The target is the methylated-DNA--protein-cysteine methyltransferase of Corynebacterium callunae.

Target sequence: MEELDFMVLSLVDAIPPGRVATYGDIAALAGTGPRQVGRIMAEKGQLSNWWRVVRFDGGSQVAAAAKLKWESEGIAHSTGRNPKVRMQSHRLSETELLSLSVY

Starting minibinder: MTLEELLEMLAEAAKEGLEEEEEDAYMKVANVVYEYAEENGLSDEELQELLRLGVDVVDEIMEAKR

A model of the two together, with the target as the first chain:
């Protein structure tokens, strides 16, 4: 596993239950771009806390599967066919993100 | 199903994901692979090969749009 891949996945696993981060949030912590975070998660993230990483607006291409996980952790989301996490309630703050250090 | 048929599914999922957001398109394709692997009882090695293929499909479509 490449060093960047390990860092990204470790940061995702460090997100507390009931909370989320955006692809951009993880990218900033890992020193990469949100596209690379998405790429790493798609290839290698199946055993990580993948449902805790969402788009900036709280949406997800895997929202149907993620919704089950969100509900189990009390992550509020909109109703309908394309649920979106209530980001104001669940997205880690900048300070909280910085506390996710894997070192 | 044939490899060609799976590639067509992955390409369609990639195009749909890229219409929304690039970083999220990879996860859409991965979800198609996970569902297929679960339904068909694929080995871990087969799953990893398809996940890499899906990432490559997204990358190829993204490059073609430039």
């Amino acid at each position: 596993m490449e060093e960047l891949d390990f860092m990204v996945l470790s940061l995702v696993d460090a997100i507390p239950p009931g909370r989320v981060a955006t692809y951009g949030d993880i990218a900033a912590l890992a020193g990469t771009g949100p596209r690379q975070v998405g790429r790493i998660m798609a290839e290698k993230g199946q055993l990580s806390n993948w449902w805790r990483v969402v788009r900036f607006d709280g949406g997800s291409q895997v929202a149907a599967a993620a919704k089950l996980k969100w509900e189990s952790e009390g992550i509020a989301h909109s109703t309908g066919r394309n649920p979106k996490v209530r980001m104001q309630s669940h997205r880690l703050s900048e300070t909280e993100l910085l506390s996710l250090s894997v070192y | 199903m044939t490899l060609e048929e799976l590639l067509e599914m992955l390409a369609e999922a990639a195009k749909e994901g890229l219409e929304e957001e690039e970083e999220d398109a990879y996860m859409k394709v991965a979800n198609v692979v996970y569902e297929y692997a679960e339904e068909n009882g694929l080995s871990d090695e087969e799953l990893q090969e398809l996940l890499r293929l899906g990432v490559d499909v997204v990358d190829e479509i993204m490059e073609a749009k430039r």

All structures and changes in binding described here come from prediction, not from measurement.

Q: The starting design is the first reference. Its Y26, in helix 2, lies against target R35, G38 and R39. What follows from mutating Y to R at position 26?

A: A large predicted loss, with no reliable placement of the binder. A positive charge probably suits this arginine-rich patch poorly compared with an aromatic ring.

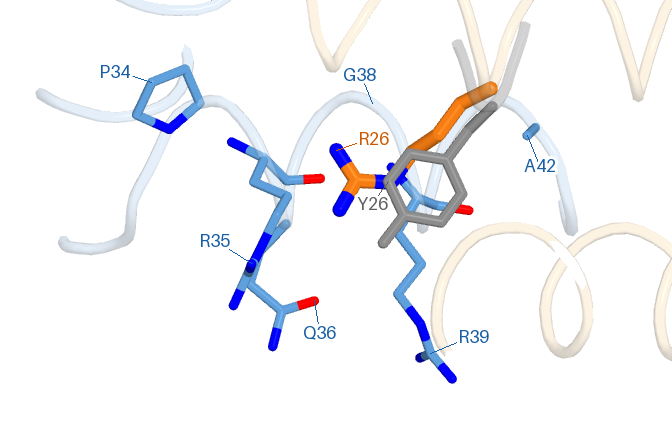
Y to R at binder position 26, overlaid on the reference pose near target R35, G38 and R39, with the old side chain gray, the new one orange and target residues blue. Dashes in these pictures mark polar contacts in a single prediction; the description keeps to bonds found in a majority of the models.

Q: Binder E20 has no lasting target contact, while Q48 hydrogen-bonds to target Q46. How does E to P at position 20 fare with Q to D at position 48?

A: The variant ranks far lower, and its pose is uncertain. Proline may distort helix 1, or aspartate may be repelled by target E43.

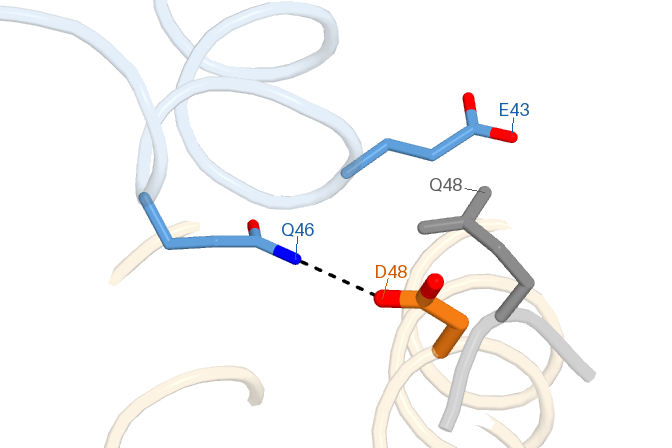
Q to D at binder position 48, near target E43 and Q46.

Q: Binder D24 forms a salt bridge with target R55 and, like K28, touches target Q61. What about D to Y at position 24 with K to Q at position 28?

A: The prediction is essentially unchanged, so the reference stays. Y24 meets target Y23, R55 and Q61 and hydrogen-bonds to the F56 backbone, while Q28 hydrogen-bonds to Q61. These contacts may offset the lost salt bridge.

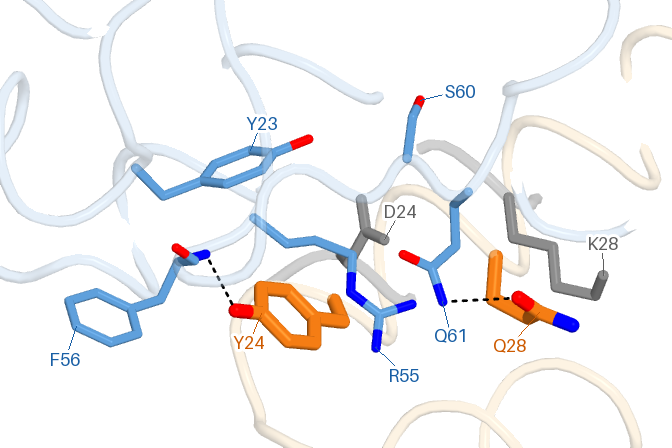
D to Y at binder position 24 and K to Q at 28, near target Y23, R55, F56 and Q61.

Q: Binder K28 rests against target Q61. What does K to M at position 28 do alone?

A: It ranks about level and is not kept. Methionine still touches Q61, suggesting that lysine's charge is dispensable here.

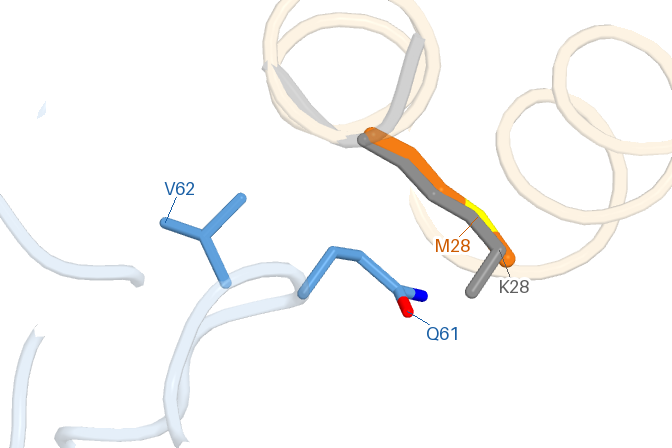
K to M at binder position 28, beside target Q61 and V62.

Q: Binder E23 touches target P34, and M27 nestles among target Y23, M41, A42 and V62. How do E to T at position 23 and M to L at position 27 compare?

A: The variant comes out behind in the prediction, without a dependable pose. Branched leucine may fit worse than flexible methionine, though threonine could equally be responsible.

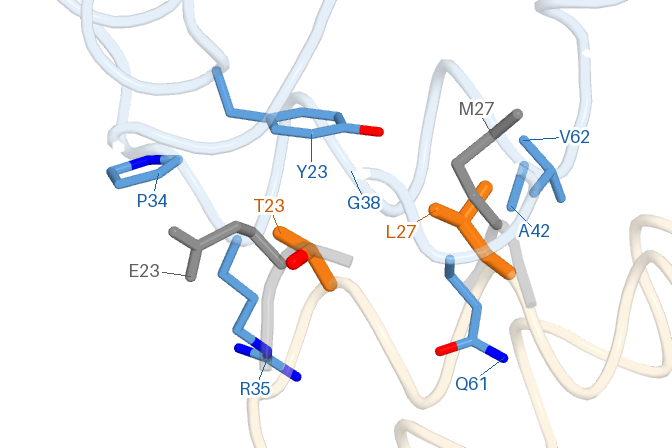
E to T at binder position 23 and M to L at 27, near target Y23, P34, A42 and V62.

Q: Binder A30, in helix 2, touches target A42. What comes of A to I at position 30?

A: A large predicted gain makes this the reference. Isoleucine still contacts A42 and probably fills space that alanine leaves empty. Elsewhere, the backbones of binder G17 and E21 gain hydrogen bonds to target Q61.

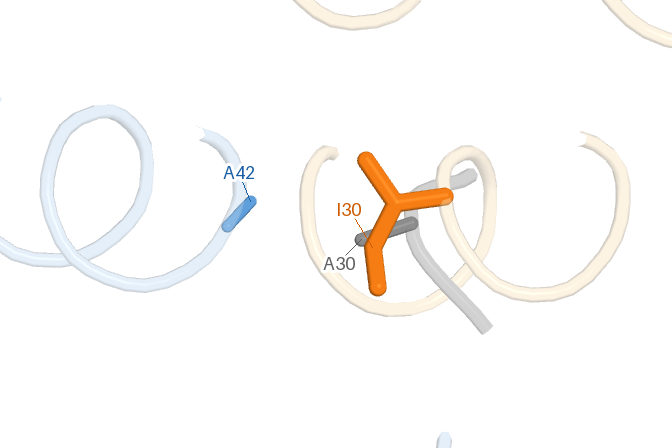
A to I at binder position 30, beside target A42.

Q: R66, the binder's last residue, makes no consistent target contact. Does R to Q at position 66 matter?

A: The variant ranks higher and becomes the reference. Q66 also stays clear of the target, so contacts do not explain the result.

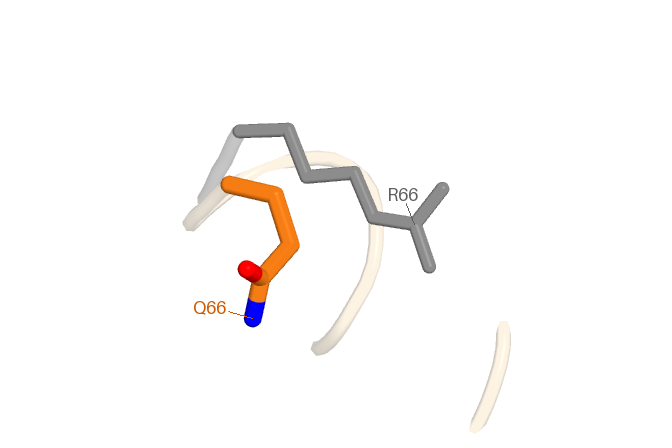
R to Q at binder position 66, with no target residue near enough to draw.

Q: Binder E21, in a loop, touches target R55 and hydrogen-bonds through its backbone to Q61, while E22 grazes target R35. What about E to Q at position 21 with E to M at position 22?

A: The pair falls far behind in the prediction, and no convincing pose emerges. Removing negative charges near target arginines plausibly weakens the attraction.

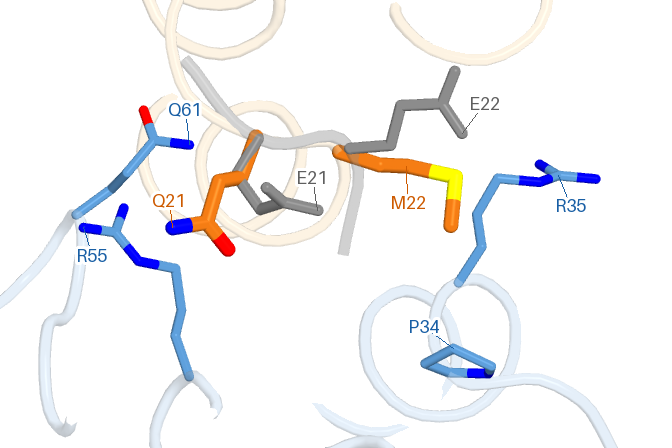
E to Q at binder position 21 and E to M at 22, overlaid on the reference pose near target R35, R55 and Q61.

Q: Binder D24 now bonds with target R55 and Q61, and M27 contacts target M41, A42, W50 and V62. How does D to P at position 24 fare with M to F at position 27?

A: The predicted loss is large. The binder sits differently, with P24 only brushing target Q46 and F27 against A42, Q46 and W50. Proline may disrupt helix 2, or the rigid ring may not fit methionine's space.

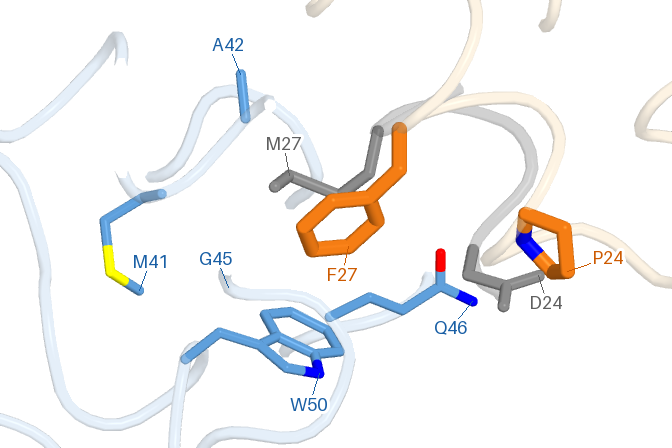
D to P at binder position 24 and M to F at 27, with the old binder overlaid on the new pose near target A42, Q46 and W50.

Q: Binder D24 holds target R55 and Q61, and Y34 touches target Q46. What follows from D to E at position 24 with Y to F at position 34?

A: This variant ranks much lower and cannot be placed reliably. Glutamate's extra length may spoil the polar bonds, or tyrosine's hydroxyl may matter.

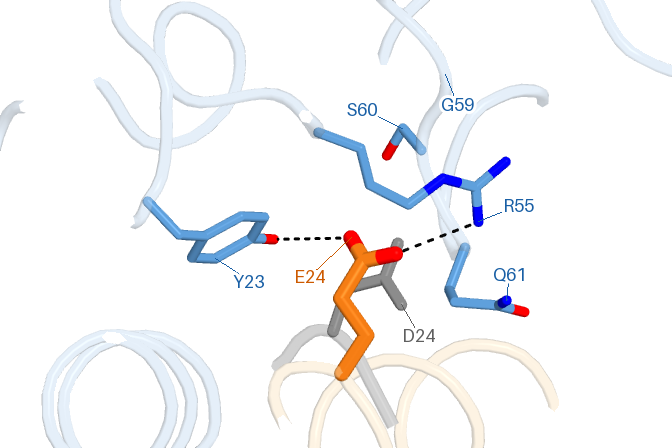
D to E at binder position 24, near target Y23, R55 and Q61.

Q: Binder E23 lies against target Y23 and P34, and Y34 against target Q46. What about E to Y at position 23 with Y to F at position 34?

A: The result is a large predicted loss. Both new residues keep those contacts, and binder Y23 adds target R55, but binder G17 and E20 lose target Q61. The phenylalanine shared with the previous variant is suspect, though never tested alone.

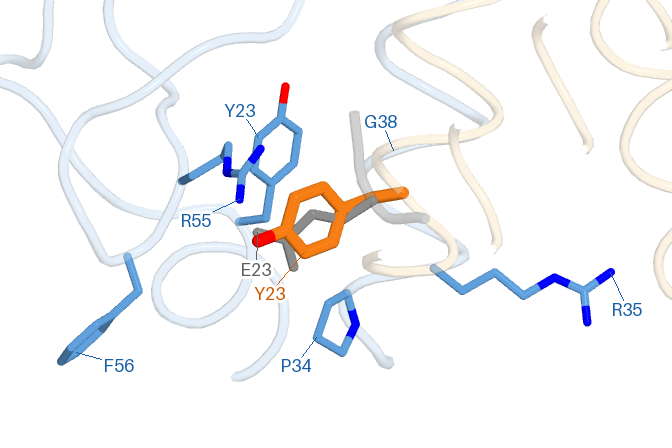
E to Y at binder position 23, near target Y23, P34 and R55.

Q: In binder helix 3, L51 skims target A42, E43 and Q46, and M62 touches target R35. How do L to N at position 51 and M to I at position 62 fare?

A: They come out ahead in the prediction, and both enter the reference. N51 settles against E43, while I62 retains R35. A small polar residue may suit the acidic neighbor, but the credit cannot be divided.

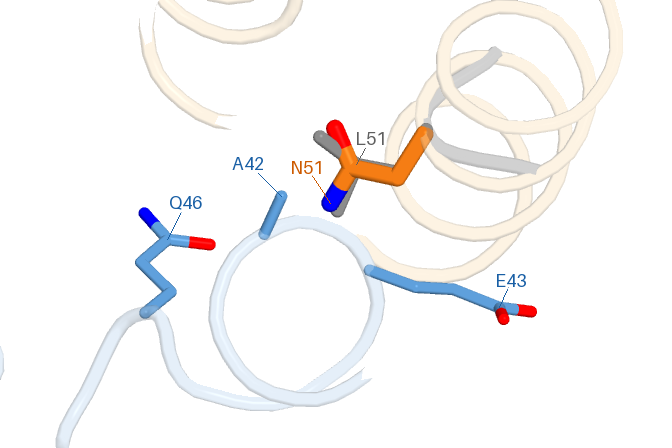
L to N at binder position 51, near target A42, E43 and Q46.

Q: Binder E20 now forms a salt bridge with target R55, and Y26 hydrogen-bonds to target R35 while covering G38 and R39. What comes of E to R at position 20 with Y to H at position 26?

A: The variant ranks far lower. R20 loses hold of the target, and H26 touches R35 and R39 but gives up G38 and the hydrogen bond. Charge repulsion and the smaller ring could each contribute.

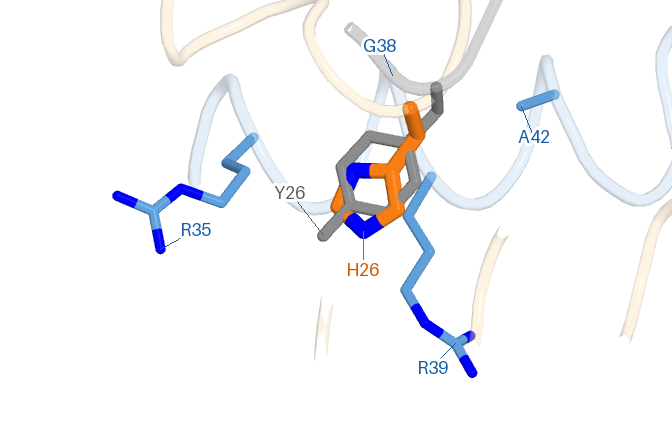
Y to H at binder position 26, near target R35, G38 and R39.

Q: Binder E20 contacts target R55 and Q61, and I30 contacts target A42. What about E to I at position 20 with I to F at position 30?

A: A predicted gain carries both into the reference. I20 makes only glancing contact, but F30 reaches target A42, Q46, W50 and V62, and binder E22 gains a salt bridge with target R35. Fuller coverage of this largely hydrophobic patch is the likeliest reason, though the ring is not tested separately.

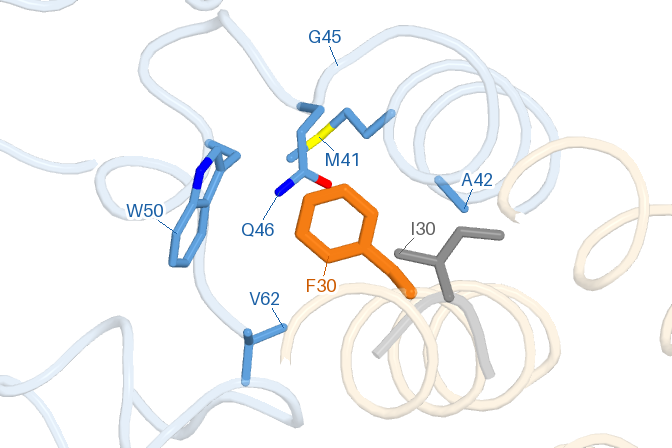
I to F at binder position 30, among target A42, Q46, W50 and V62.

Q: Binder E22 pairs with target R35, which I62 also touches. What follows from E to D at position 22 with I to V at position 62?

A: The predicted loss is large, and the pose becomes uncertain. Both side chains are shorter, so either may fail to reach R35.

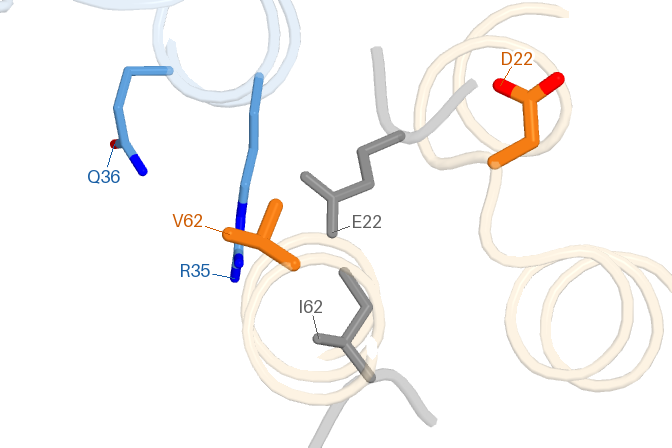
E to D at binder position 22 and I to V at 62, overlaid on the reference pose near target R35.

Q: Binder Y26 engages target R35, G38 and R39, and N31 touches target Q61 and V62. How does Y to N at position 26 fare with N to R at position 31?

A: It lands far behind in the prediction, with no trustworthy pose. Losing tyrosine's broad ring is a likely cause, and arginine may also crowd the target's loop.

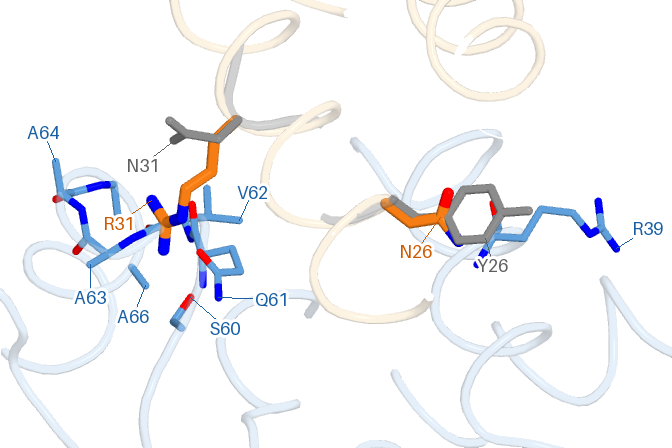
Y to N at binder position 26 and N to R at 31, overlaid on the reference pose near target R39, Q61 and V62.

Q: Binder M9, in helix 1, has no regular target contact, while F30 meets target A42, Q46, W50 and V62. What about M to E at position 9 with F to R at position 30?

A: The pair ranks much lower. E9 stays away from the target, and R30 keeps only A42. Charge probably suits this hydrophobic patch poorly, though glutamate could also unsettle the binder's fold.

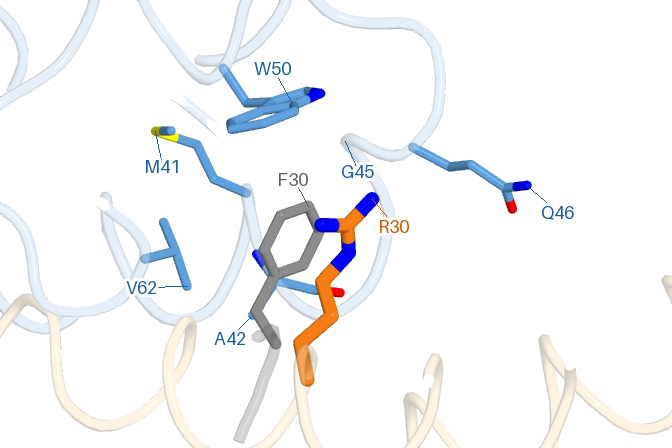
F to R at binder position 30, near target A42, Q46, W50 and V62.

Q: Binder N51 lies against target E43. What does N to F at position 51 do?

A: It brings a predicted loss. F51 adds target Q46, but binder E22 loses its salt bridge with target R35, and M27 loses target Y23 and Q61. A bulky ring at this polar spot may nudge the binder aside.

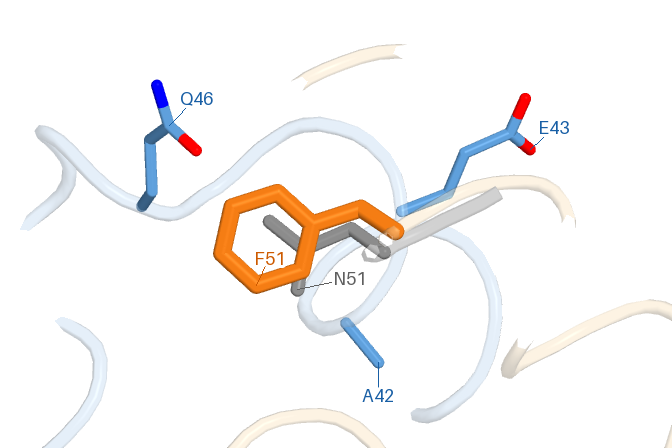
N to F at binder position 51, near target E43 and Q46.

The best design carries I20, F30, N51, I62 and Q66. It has a confidently modelled interface and ranks far higher than the start.

Final sequence: MTLEELLEMLAEAAKEGLEIEEEDAYMKVFNVVYEYAEENGLSDEELQELNRLGVDVVDEIIEAKQ

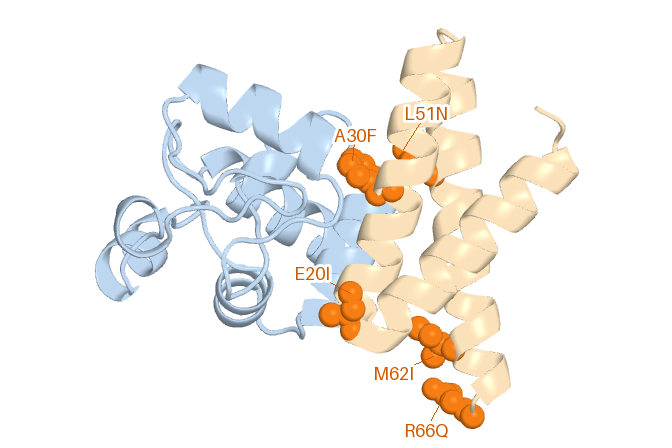
The final complex, with the target pale blue, the binder pale orange and side chains that differ from the start as orange spheres.

The predictions favor an interface carried by binder helix 2. Position 30 wants a large hydrophobic side chain over target A42, W50 and V62, with methionine beside it at 27. Position 26 favors tyrosine against target R35, G38 and R39. Binder E22 and D24 complement target R35 and R55, although tyrosine at 24 is tolerated alongside glutamine at 28, itself a permissive position. In helix 3, the predictions favor small, polar N51 by target E43, together with I62 against target R35.

They argue against arginine at binder position 26 and a bulky ring at 51. Paired mutations also suggest, less firmly, avoiding arginine at 30, proline in the helices, fewer acidic residues at 21 and 22, shorter side chains facing target R35, and removal of the hydroxyl from binder Y34.